The target is thioredoxin, a small protein that reduces disulfide bonds in other proteins. The site is a mostly helical surface where lysines and an arginine surround a proline and an isoleucine, beside a short loop.

Target sequence: MYTELTEDTLQNIVNDNEKVVVQYGATWCGNCRIMKPKFKKLAAENEEIPFLYVDAEKLPESRKLATVDNLPTFAIFKNGELVNQVQSNQAESLINLFNELH

The starting design, an 81-residue helical minibinder: DEFPESVYDDFDDYMIEFLDDDDDNFQNMLIMQGLNDLESLIKQKGGKVSKKEFDKMMEKLMKKYKKIKKEHKEERRRRAQ

All structures and outcomes here are computed predictions, not measurements. Each mutant is made from the template, the best design so far. Residues are the binder's unless identified as the target's.

## Leu19 and Asn28

With histidine in place of Leu19 and serine in place of Asn28, does the binder gain or lose affinity?

It loses much of its predicted affinity. In the template, Asn28 on helix 2 rests against target Ile34 and hydrogen-bonds to target Lys38 and the backbone of target Asn89, while loop residue Leu19 only grazes the site. Serine may be too short for those bonds, but the mutant cannot be placed reliably and either change could be responsible.

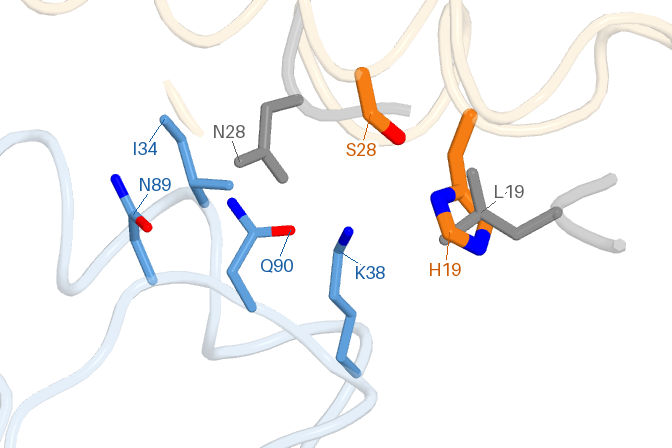
Serine in place of Asn28 and histidine in place of Leu19, old side chains gray and new orange, with target Ile34, Lys38 and Asn89 in blue. Each close-up shows one of several predicted models, with close polar atoms joined by dashes; the discussion ignores those that don't recur across predictions.

## Asp21

Is glutamate in place of Asp21 an upgrade or a downgrade for binding?

Neither; the prediction is a sideways move, and the template stays. Neither acid keeps a lasting contact with the target from this loop position.

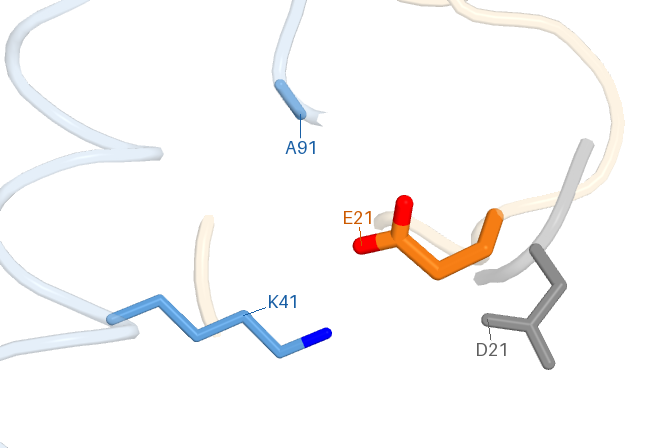
Glutamate in place of Asp21, with target Lys41 and Ala91.

## Asp24 and Leu35

Would you expect histidine in place of Asp24 and tyrosine in place of Leu35 to help engage the target?

No, they are predicted to hinder engagement. Asp24 on helix 2 forms a salt bridge with target Lys38 and a hydrogen bond to the backbone of target Ala91, whereas histidine merely brushes the surface. Further along that helix, tyrosine lies against target Arg33 as leucine does. The lost aspartate bonds are the likelier cause, though the changes are not separated.

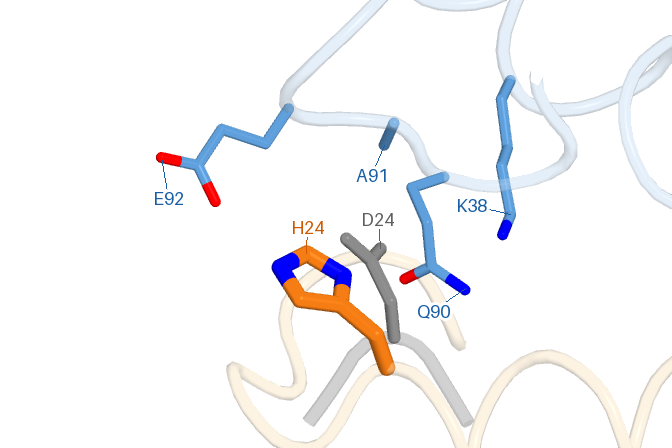
Histidine in place of Asp24, with target Lys38, Gln90, Ala91 and Glu92.

## Asp21 and Gln27

What do glutamate in place of Asp21 and glutamate in place of Gln27 do to affinity?

They raise predicted affinity, and this mutant becomes the template. Glu21 now forms a salt bridge with target Lys41, while position 27 on helix 2 gives up a faint contact with target Lys38. Since Glu21 alone makes no difference, Glu27 appears to contribute indirectly, perhaps by adding negative charge near the target's lysines.

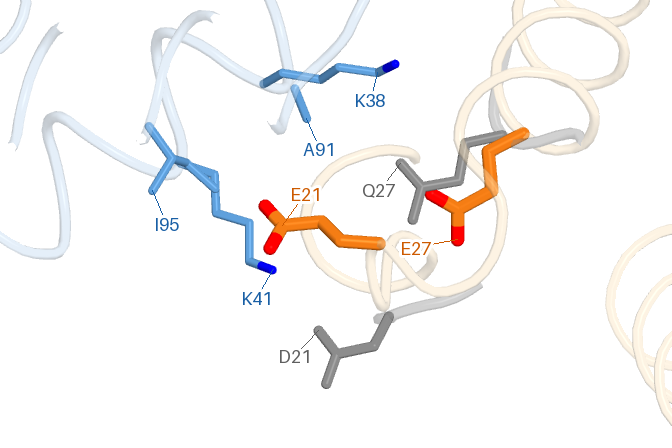
Glutamates in place of Asp21 and Gln27, with target Lys38 and Lys41.

## Leu19 and Asp24

Tryptophan in place of Leu19 and asparagine in place of Asp24: good idea or bad for binding?

Bad; predicted binding drops sharply, with no dependable bound arrangement. In this template Leu19 nestles against target Pro37 and Lys38, and Asp24 pairs with that same lysine. Tryptophan may be too bulky, and asparagine lacks the charge for a salt bridge; either could account for the drop.

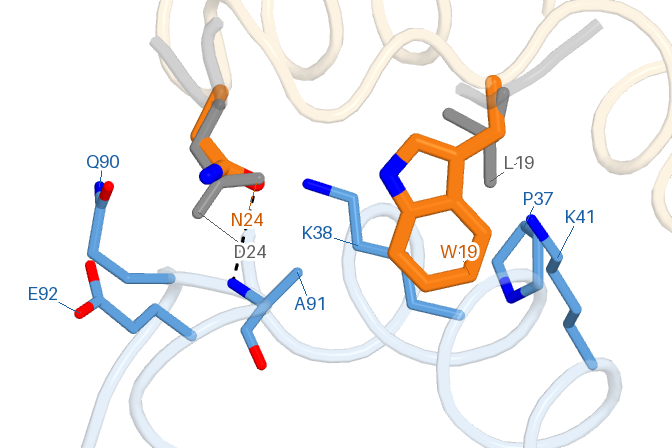
Asparagine in place of Asp24 and tryptophan in place of Leu19, with target Pro37, Lys38 and Ala91.

## Ile16 and Leu19

Is affinity gained or lost with valine in place of Ile16 and glutamine in place of Leu19?

A large loss is predicted. Ile16 on helix 1 covers target Pro37, Lys40 and Lys41, and the shorter valine no longer reaches target Lys40. Glutamine gives up leucine's packing against target Pro37 and Lys38, and Asp12 also leaves that proline. Together the changes probably thin the nonpolar center of the interface.

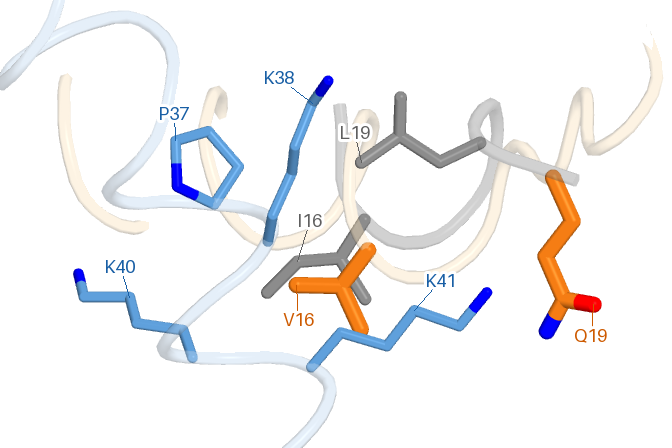
Valine in place of Ile16 and glutamine in place of Leu19, with target Pro37, Lys38, Lys40 and Lys41.

## Ile16 and Met32

Are glutamates in place of Ile16 and Met32 an upgrade or a downgrade?

A steep downgrade in modelled binding. The neighbors stay the same: target Pro37, Lys40 and Lys41 for position 16, and target Ile34 for position 32 on helix 2. Contacts alone do not explain the result, but pressing charged groups against nonpolar side chains is plausibly costly, even at a positive site.

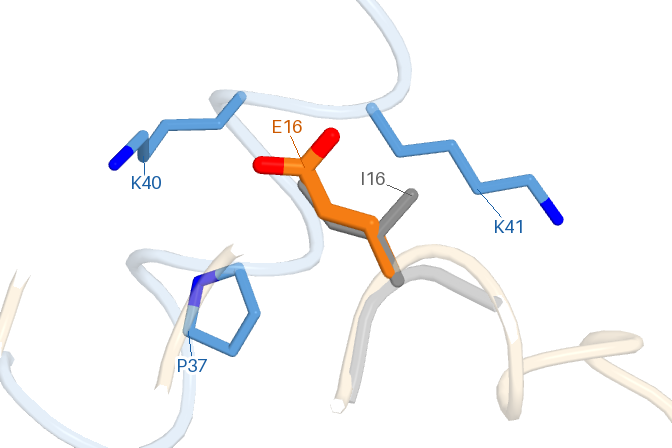
Glutamate in place of Ile16, with target Pro37, Lys40 and Lys41.

## Asp22 and Met57

Should glutamate in place of Asp22 and isoleucine in place of Met57 help the binder engage?

Yes, they are expected to help, and both enter the template. Neither position, in the loop and helix 3 respectively, holds a contact with the target before or after. A salt bridge appears between Asp12 and target Arg33, but the cause of the gain remains unclear.

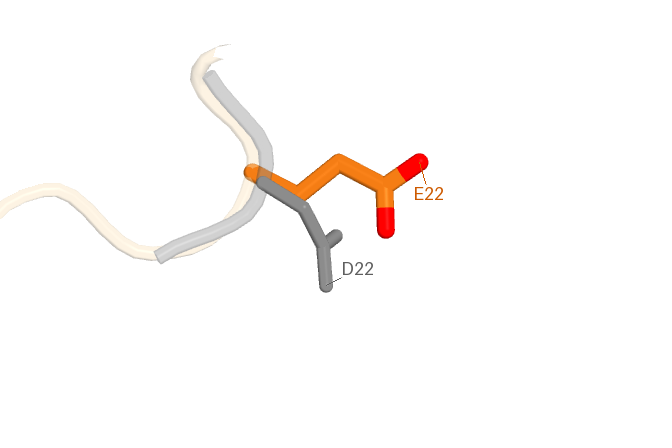
Glutamate in place of Asp22, with no target residue near enough to show.

## Leu19

What does isoleucine in place of Leu19 do to affinity?

It raises computed affinity and is carried forward. Isoleucine keeps leucine's packing against target Pro37 and Lys38 and adds target Lys41. Elsewhere, Asp24 recovers an intermittent salt bridge with target Lys38, while Ile16 slips off target Pro37. The two side chains are equal in size, so branching nearer the backbone seems to fit better.

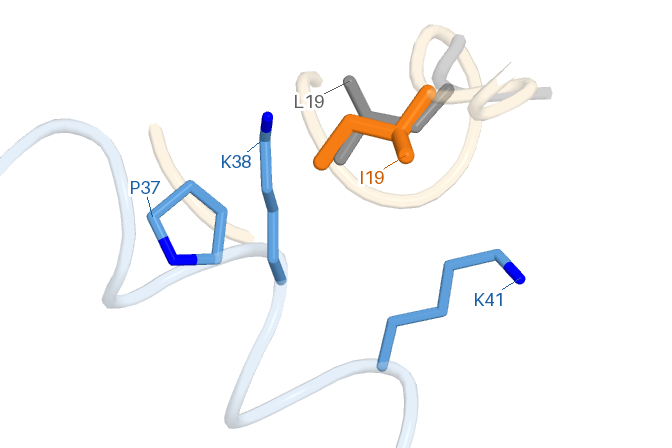
Isoleucine in place of Leu19, with target Pro37, Lys38 and Lys41.

## Glu5 and Asp24

Aspartate in place of Glu5 and leucine in place of Asp24: good idea or bad?

Bad; modelled binding falls a long way, and no convincing complex emerges. Leucine cannot reproduce Asp24's salt bridge with target Lys38 or its hydrogen bonds to the backbone of target Ala91 and Glu92. Shortening Glu5 on helix 1 may also break its salt bridge with target Lys36.

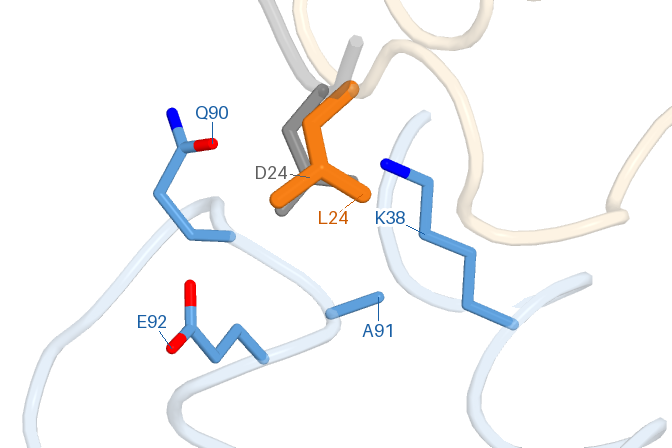
Leucine in place of Asp24, with target Lys38, Gln90, Ala91 and Glu92.

## Ile19 and Glu21

With leucine in place of Ile19 and aspartate in place of Glu21, does the binder gain or lose affinity?

It loses heavily in predicted affinity. Both restored starting residues keep the main contacts, including the salt bridge with target Lys41, although position 21 no longer leans on target Ala91. Around target Pro37, Met15 leaves as Ile16 and Ile31 arrive. These modest shifts do not readily explain so large a loss.

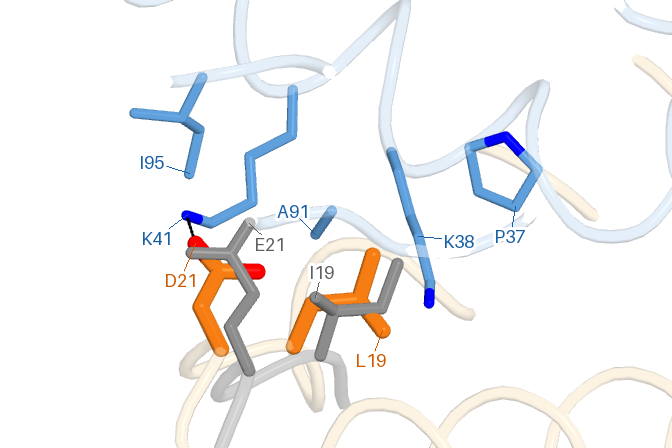
Leucine in place of Ile19 and aspartate in place of Glu21, with target Pro37, Lys38, Lys41 and Ala91.

## Asn28

Is methionine in place of Asn28 an upgrade or a downgrade?

A severe predicted downgrade, leaving the binder's placement uncertain. This lone change shows that position 28 matters. Methionine might still cover target Ile34, but it cannot replace the amide's hydrogen bonds to target Lys38 and Asn89, which probably anchor helix 2.

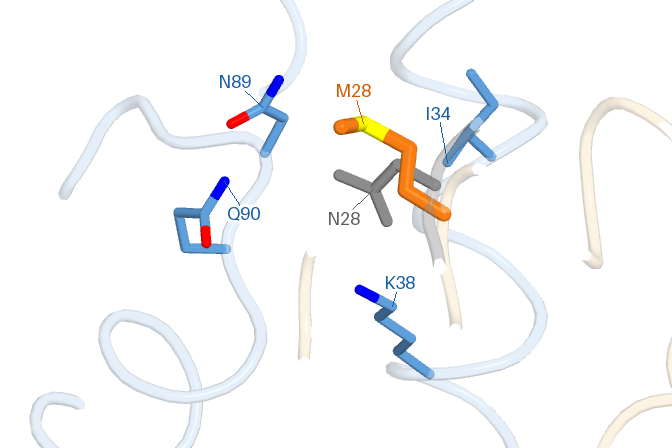
Methionine in place of Asn28, with target Ile34, Lys38 and Asn89.

## Asp12

Would you expect asparagine in place of Asp12 to help engagement?

No, modelled engagement seems unaffected, so the template stands. This helix 1 position stays against target Pro37 but loses its packing and salt bridge with target Lys40. Asp9 also releases that lysine, but Asp13 picks it up, which may compensate.

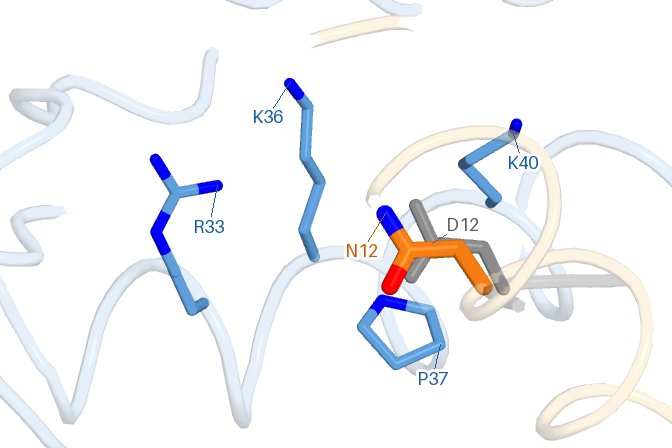
Asparagine in place of Asp12, with target Pro37 and Lys40.

## Asn25

What does histidine in place of Asn25 do to affinity?

It leaves predicted affinity about the same and is not kept. A hydrogen bond from this helix 2 position to target Gln90 gives way to a glancing touch, suggesting that the bond adds little.

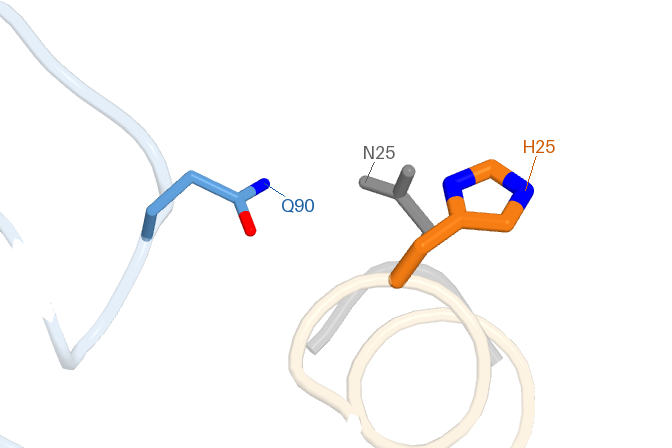
Histidine in place of Asn25, with target Gln90.

## Glu5 and Asp12

Aspartate in place of Glu5 and serine in place of Asp12: good idea or bad?

Bad; computed binding drops. Position 5 loses its salt bridge with target Lys36 yet remains near the like charge of target Glu4. Serine sits against target Lys36 and Pro37 but loses the bridge to target Lys40. Although Asp13 steps in there, Asp24 loses its bridge to target Lys38, so poorer charge pairing overall is a plausible cause.

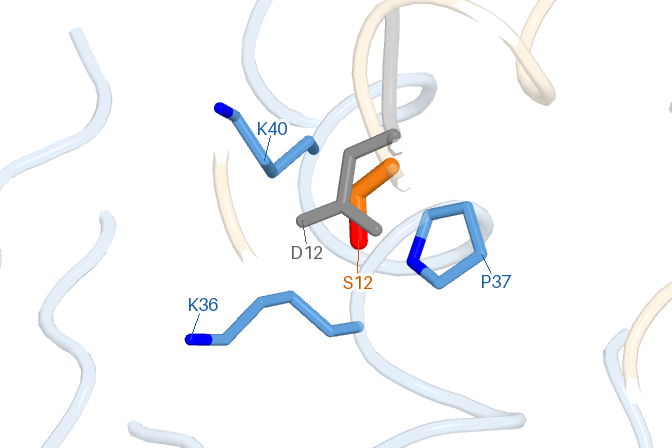
Serine in place of Asp12, with target Lys36, Pro37 and Lys40.

## Glu5

Does leucine in place of Glu5 gain or lose affinity?

It loses a great deal of predicted affinity. The salt bridge with target Lys36 disappears, and leucine finds no stable partner. The acid's attraction to this positive site apparently outweighs any repulsion from target Glu4.

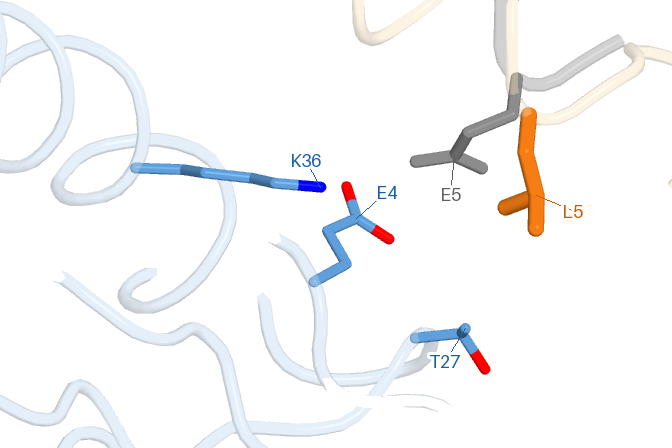
Leucine in place of Glu5, with target Glu4, Thr27 and Lys36.

## What the target favors

The best design overall: DEFPESVYDDFDDYMIEFIDEEDDNFENMLIMQGLNDLESLIKQKGGKVSKKEFDKIMEKLMKKYKKIKKEHKEERRRRAQ

It has isoleucines in place of Leu19 and Met57, and glutamates in place of Asp21, Asp22 and Gln27. It is predicted to bind far better than the starting design, with a confidently modelled interface.

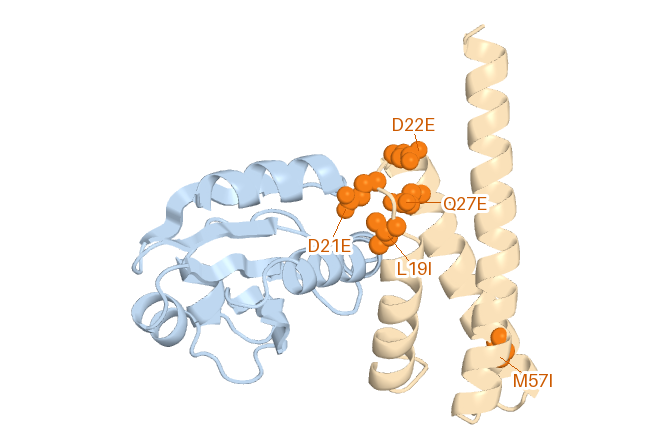
The whole final complex, target pale blue and binder pale orange, with side chains that differ from the start as orange spheres.

The predictions favor a nonpolar center ringed by acids. Met15, Ile16 and Ile19 together cover target Pro37 and its neighboring lysines, with isoleucine the best residue tried at position 19. Ile31 and Met32 cover target Ile34, while Tyr8 and Leu35 lie against target Arg33.

Beside this center, the predictions favor asparagine at 28 and aspartate at 24, short polar side chains that bond to both target Lys38 and the target's backbone. Glu5, Asp9 and Glu21 pair with target Lys36, Lys40 and Lys41 respectively. There is some freedom at positions 12 and 25, which tolerate asparagine and histidine respectively.

The clearest things to avoid are nonpolar replacements for Asn28 or Glu5. Paired changes also argue, less directly, against replacing Asp24, putting polar or bulky residues at 19, shrinking Ile16, or placing acids at 16 and 32.